The target is a type II toxin-antitoxin system HicB family antitoxin.

Target sequence: MILYFEKFHKNSDNQYEVSFPDLEPYAATYGDTLEEAIQSAHDSLTGYLLTEEDFHEEVPTPTDDPEKFKLKEPNFLVPVQVDLQLEREKEENKLVKKKL

Starting minibinder sequence: SELEEAIEDAHEAVDALMEQARRNHAAEVVLEILDSLDEIADSLEEEVEENPGELDPETAERLRVVKRGIVFLRRLMIGRLSR

All structures and outcomes here are computed predictions, not measurements, and real binding may differ.

## Mutant 1

What impact does H25->N + F72->M have on predicted binding strength?

Result: Predicted binding strength decreases, so the starting design remains the running best. In binder helix 3, F72 lies against target S44, G47, Y48 and T51, whereas methionine reaches only Y48 and T51, perhaps for want of a broad ring. Binder loop position 25 also loses its faint touch on target Y30.

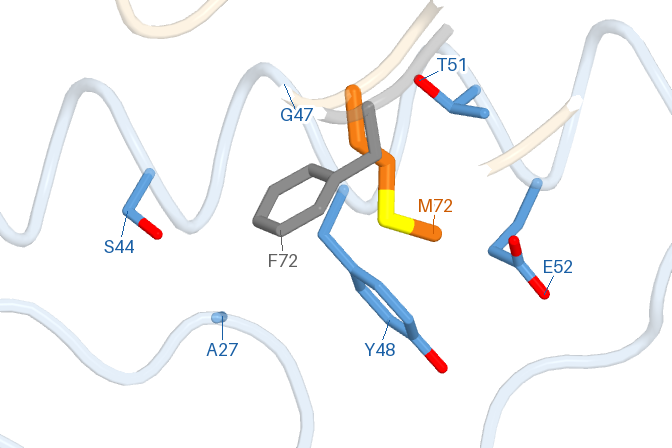
F72->M beside target S44, G47, Y48 and T51, with the old side chain gray, the new one orange and target residues blue. Throughout, dashed lines are the polar contacts of just the one model drawn; a bond that most other predictions lack is treated as absent in the text.

## Mutant 2

Following R22->M + F72->H, how does the binder compare with the running best?

Result: It is predicted to bind worse. In binder helix 1, M22 lacks arginine's hydrogen bond to the target P25 backbone. Binder H72 gains hydrogen bonds to target S44 and Y48, but this patch may prefer a nonpolar ring. Either replacement could be responsible.

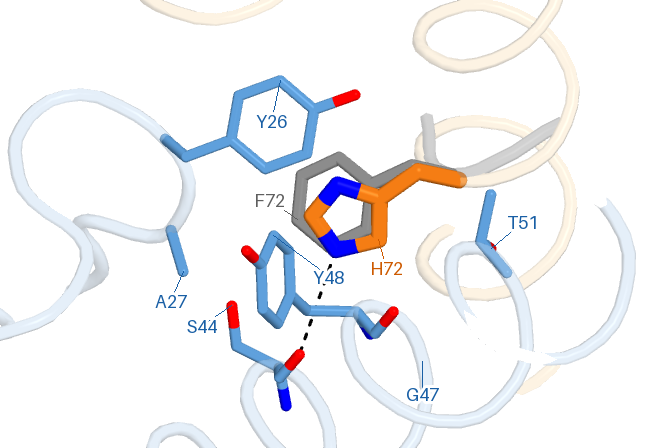
F72->H with target S44, G47, Y48 and T51.

## Mutant 3

Can G79->Y + R83->H be regarded as beneficial for engaging the target?

Result: Yes, the predicted benefit is large, and this mutant becomes the running best. Binder G79, in helix 3, has no lasting contact, while tyrosine rests against target D43 and T46, plausibly covering surface that glycine leaves bare. At the binder's end, H83 trades a salt bridge with target D43 for hydrogen bonds to Q39 and D43. The gain belongs to the pair.

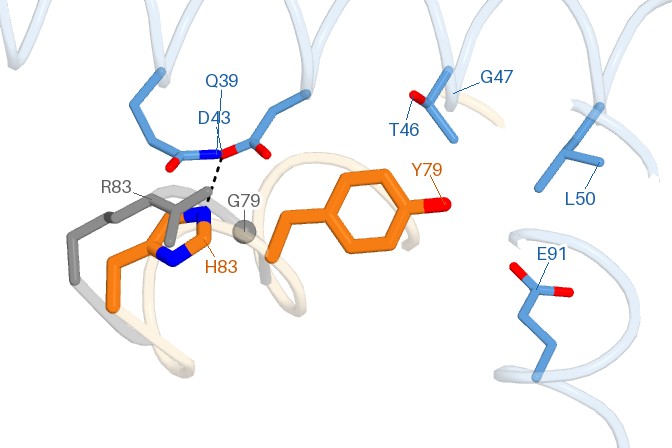
G79->Y + R83->H with target Q39, D43 and T46.

## Mutant 4

True or false: the Y79->W + S82->Q mutant is predicted to bind less tightly than the running best.

Result: True, modelled binding is weaker. Tryptophan adds contacts with target G47 and L50 and a hydrogen bond to E91, while binder position 82 still only grazes target K94. However, binder R64 loses its bonds to target F55 and E57, and binder H83 its hydrogen bond to target Q39. The bulkier ring may unsettle the helix.

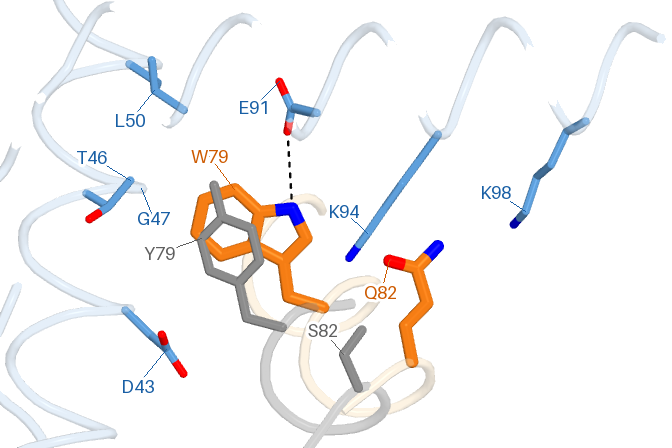
Y79->W + S82->Q with target D43, T46, L50, E91 and K94.

## Mutant 5

How does R68->E + S82->W affect predicted binding strength?

Result: Predicted strength falls sharply. In helix 3, binder R68 forms salt bridges with target E52 and E57, whereas binder S82 hardly meets the target. The mutant cannot be placed reliably, so its contacts are unknown, but glutamate would plausibly repel those two acids.

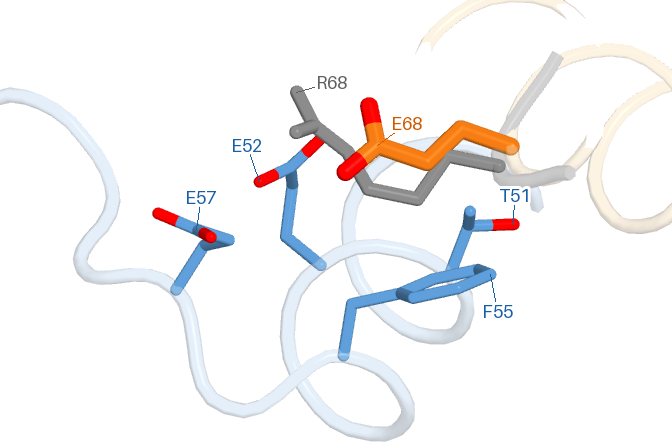
R68->E with target E52, F55 and E57.

## Mutant 6

After E47->A + R64->K, how does binding compare with that of the running best?

Result: It is predicted to be comparable, and neither replacement is kept. Binder position 47, in helix 2, makes no stable contact either way. In helix 3, K64 gives up arginine's hydrogen bond to the target F55 backbone and salt bridge with target E57, suggesting that these bonds are dispensable.

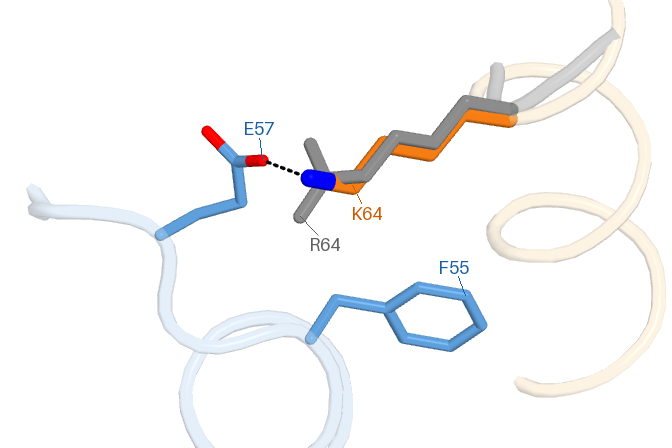
R64->K with target F55 and E57.

## Mutant 7

Is Y79->N + H83->Y beneficial for engaging the target?

Result: No, it is predicted to be highly detrimental. The binder's small, polar N79 only brushes target D43 and K94, losing the ring's packing against D43 and T46. Binder Y83 hydrogen-bonds to target D43 but lets go of Q39. Both losses may contribute.

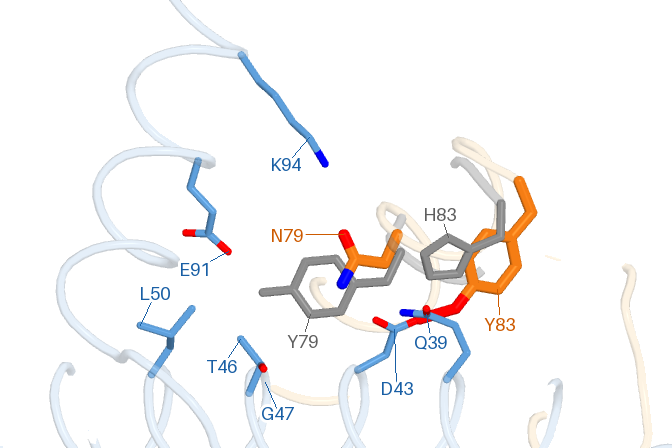
Y79->N + H83->Y with target Q39, D43, T46 and K94.

## Mutant 8

True or false: K67->L + H83->R loosens predicted binding relative to the running best.

Result: False; the mutant is expected to bind more tightly and becomes the running best. Binder position 67, in helix 3, still touches target F55, whose ring may suit nonpolar leucine better than lysine. Binder R83 regains its salt bridge with target D43, and binder H25 now leans on target Y30. Neither replacement can be credited alone.

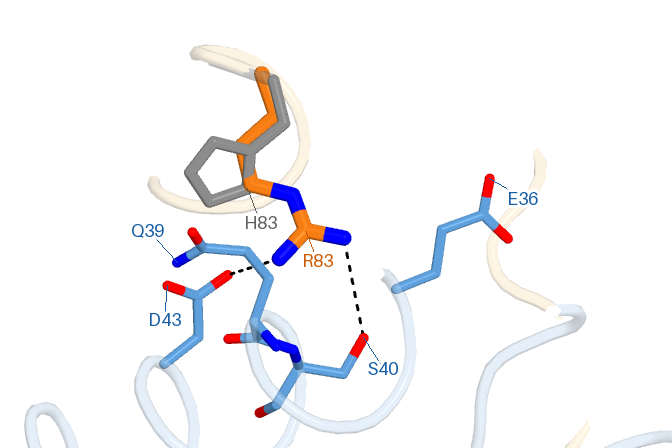
H83->R with target Q39 and D43.

## Mutant 9

What does R75->H + Y79->R do to predicted binding strength?

Result: Predicted strength drops greatly. Binder R75, in helix 3, lies along target G47 and L50, hydrogen-bonds to T51 and forms salt bridges with D54 and E91. Shorter, mostly neutral histidine probably cannot sustain that network, and the binder's Y79 ring is gone too. No dependable arrangement emerges to show the new contacts.

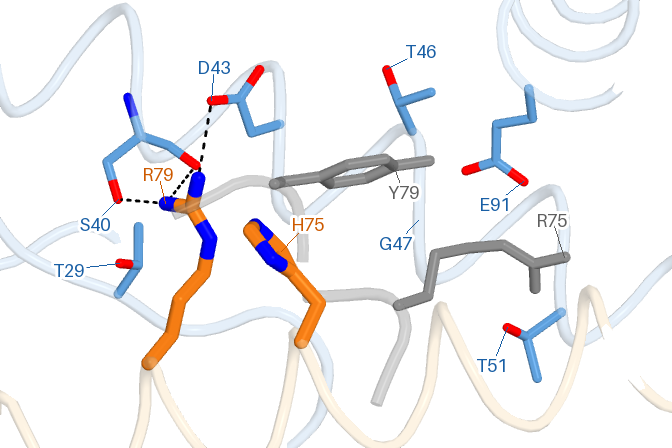
R75->H + Y79->R with target D43, T46, G47, T51 and E91.

## Mutant 10

With R22->A + E50->A, how does the binder fare against the running best?

Result: It is predicted to bind better, and both replacements carry forward. Binder A22 touches target A28, as arginine does, while binder position 50, in helix 2, has no persistent contact before or after. These contacts do not explain the gain.

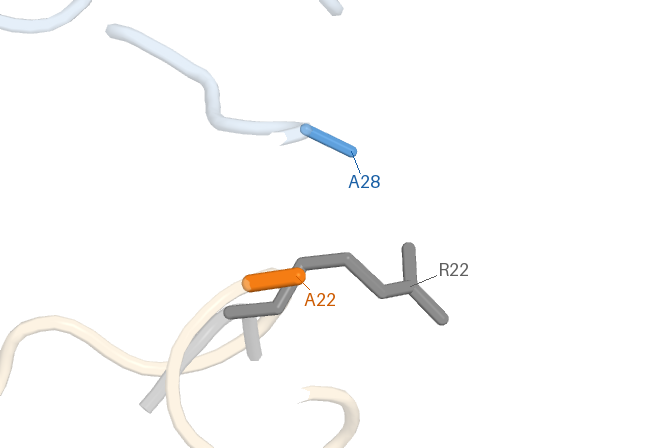
R22->A with target A28.

## Mutant 11

Can L67->A + Y79->R be counted as helpful for engaging the target?

Result: No, it is predicted to be very harmful. Binder A67 scarcely reaches target F55. Binder R79 forms salt bridges with target E87 and E91 but leaves D43, and binder H25 loses its hold on target T29 and Y30. The new charge pairs apparently cannot offset these losses.

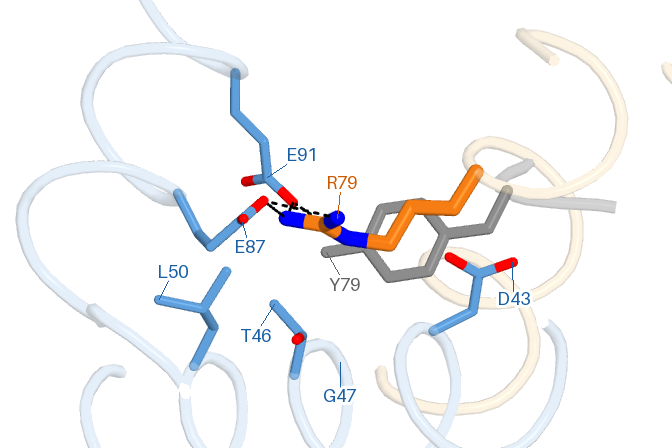
Y79->R with target D43, T46, E87 and E91.

## Mutant 12

True or false: the A22->R + L67->A mutant is expected to bind less tightly than the running best.

Result: True, predicted binding is much weaker. Binder R22 only skims target A28 and Y30, and nearby binder H25 loses its hydrogen bonds to target T29 and Y30. Binder A67 still meets target F55, though with a smaller side chain. Crowding at the first site or thinner packing at the second could be at work.

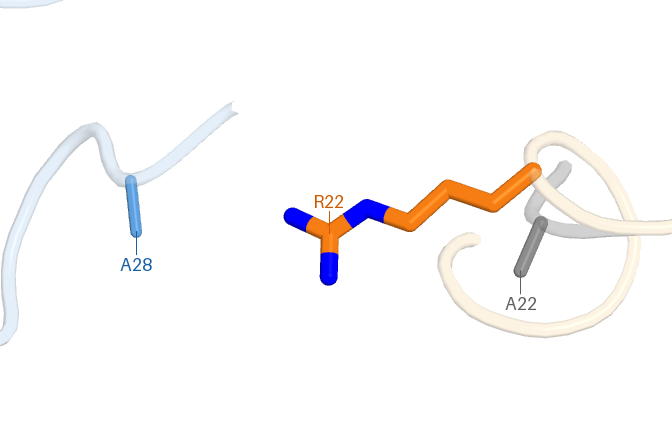
A22->R with target A28, the old binder superimposed on the new pose.

## Mutant 13

What is the impact of F72->L + R75->A on predicted binding strength?

Result: Predicted strength decreases steeply. The binder loses both the ring that covers target A27, G47, Y48 and T51 and the charge that pairs with target D54 and E91. The mutant's placement is uncertain, and the two likely costs cannot be separated.

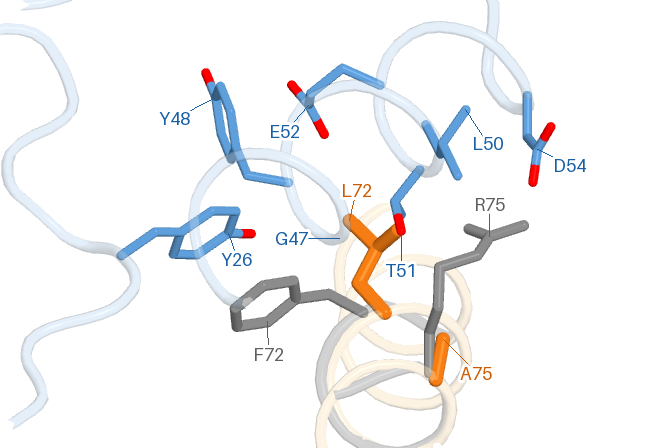
F72->L + R75->A with target Y48, T51 and D54, the mutant overlaid on the earlier design's pose.

## Mutant 14

Following L67->V + L76->D, how does binding compare with that of the running best?

Result: It is predicted to be far worse. Binder V67 keeps contact with target F55. In helix 3, binder L76 rests on target D43, whereas aspartate hydrogen-bonds to target S44 instead. Placing a negative charge near that acidic D43 may cost more than the bond returns.

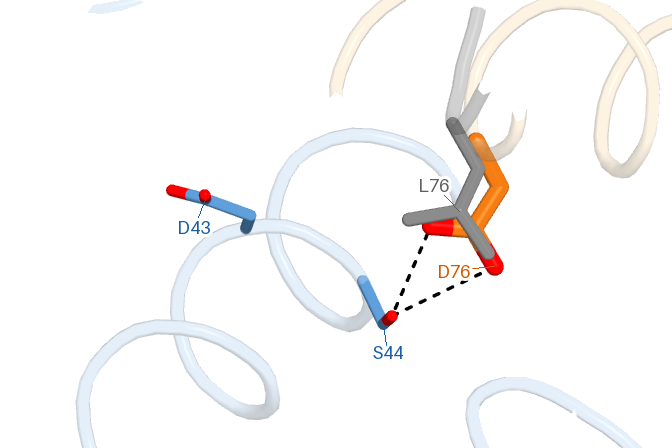
L76->D with target D43 and S44.

## Mutant 15

Does R64->K + R68->K benefit engagement of the target?

Result: No, it is predicted to make little difference, and the running best stands. Both lysines lie against target F55, with binder K64 pairing with target E57 and binder K68 with target E52. Each acid retains a partner, suggesting that positive charge matters more here than arginine's particular shape.

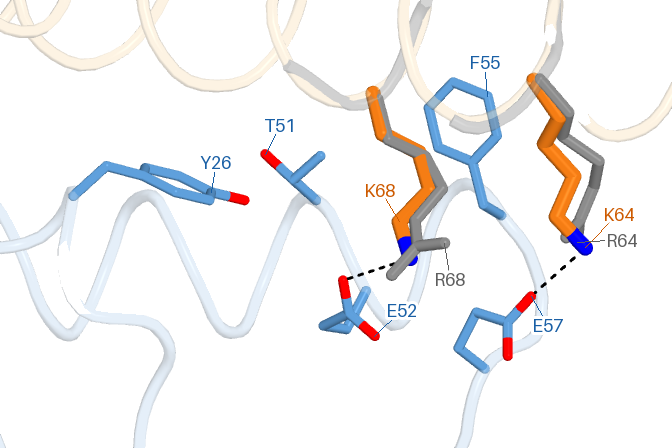
R64->K + R68->K with target E52, F55 and E57.

## Mutant 16

True or false: A22->V + L76->P gives weaker predicted binding than the running best.

Result: True, modelled binding is far weaker. Binder V22 still touches target A28, and binder P76 meets target D43 and S44. Proline tends to distort helices, which may explain why binder F72 loses contact with target G47 and T51. Binder H25 also loses its hydrogen bond to target T29.

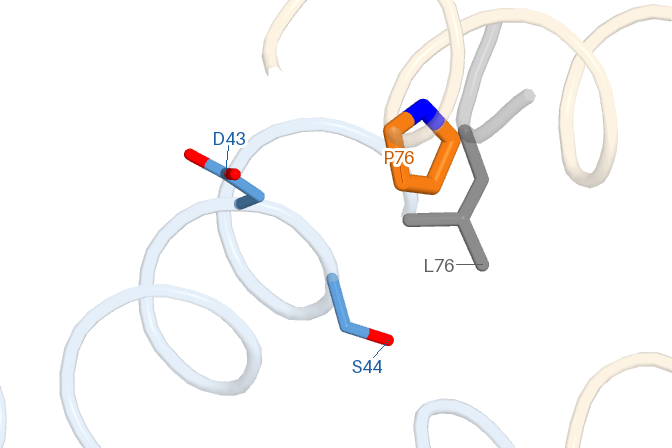
L76->P with target D43 and S44.

## Mutant 17

How does predicted binding strength respond to R23->G + R68->L?

Result: It shows a large predicted decrease. No trustworthy placement is found, but leucine cannot reproduce binder R68's salt bridges with target E52 and E57. Binder R23 only grazes target Y30, although flexible glycine could also loosen the end of helix 1.

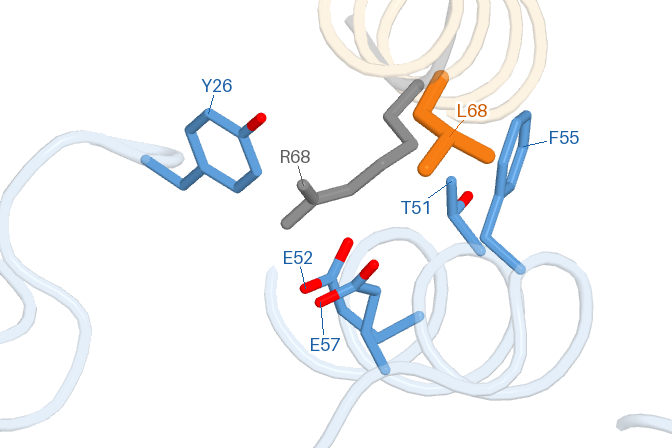
R68->L with target E52, F55 and E57, the mutant overlaid on the earlier design's pose.

## Mutant 18

After V71->E + Y79->L, how does the binder compare with the running best?

Result: It is expected to bind much worse. In helix 3, binder E71 keeps valine's contacts with target T51 and F55 but brings a negative charge close to D54. Binder L79 holds target D43 and loses T46. Repulsion and reduced packing may both count.

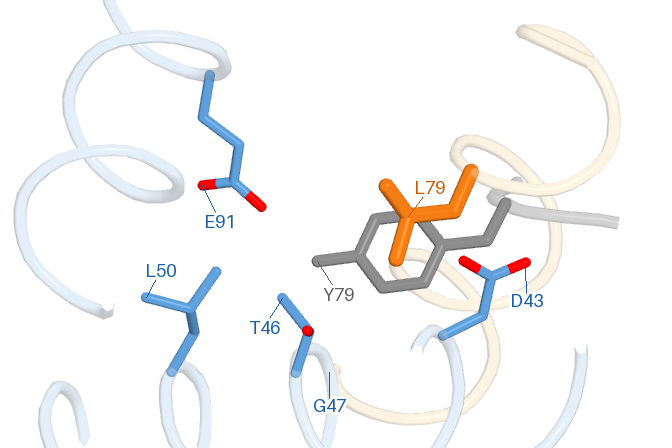
Y79->L with target D43 and T46.

## What the predictions favor

The overall best is mutant 10, which carries R22->A + E50->A + K67->L + G79->Y relative to the start and is predicted to bind far better than it.

Final sequence: SELEEAIEDAHEAVDALMEQAARNHAAEVVLEILDSLDEIADSLEEEVEANPGELDPETAERLRVVLRGIVFLRRLMIYRLSR

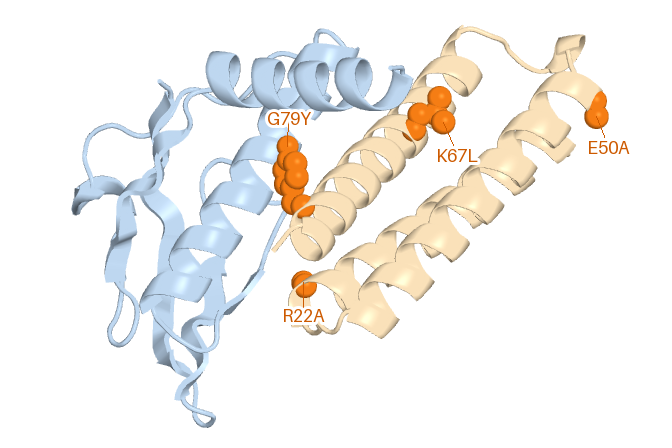
The final complex, with the target pale blue, the binder pale orange and side chains that differ from the start as orange spheres.

Binder helix 3 carries most of the interface. Because replacements come in pairs, preferences at single positions are inferences. The predictions favor nonpolar L67 and V71 against target F55, phenylalanine at 72 against target G47, Y48 and T51, leucine at 76, and tyrosine at 79 over target D43 and T46.

They also favor positive charge facing the target's acids: arginine or lysine at binder positions 64 and 68 for target E57 and E52, and arginine at 75 for target D54 and E91. Arginine or histidine at 83 can engage target D43. Outside helix 3, the favored design sets a small alanine at 22 against target A28 and keeps H25 beside target T29 and Y30.

The predictions argue against acidic residues at binder positions 68, 71 and 76, proline at 76, loss of charge at 68 or 75, and shrinking L67. Every mutant that replaces F72 or Y79 fares worse, even when it gains hydrogen bonds or salt bridges, so a new contact should be weighed against what the rest of the interface loses.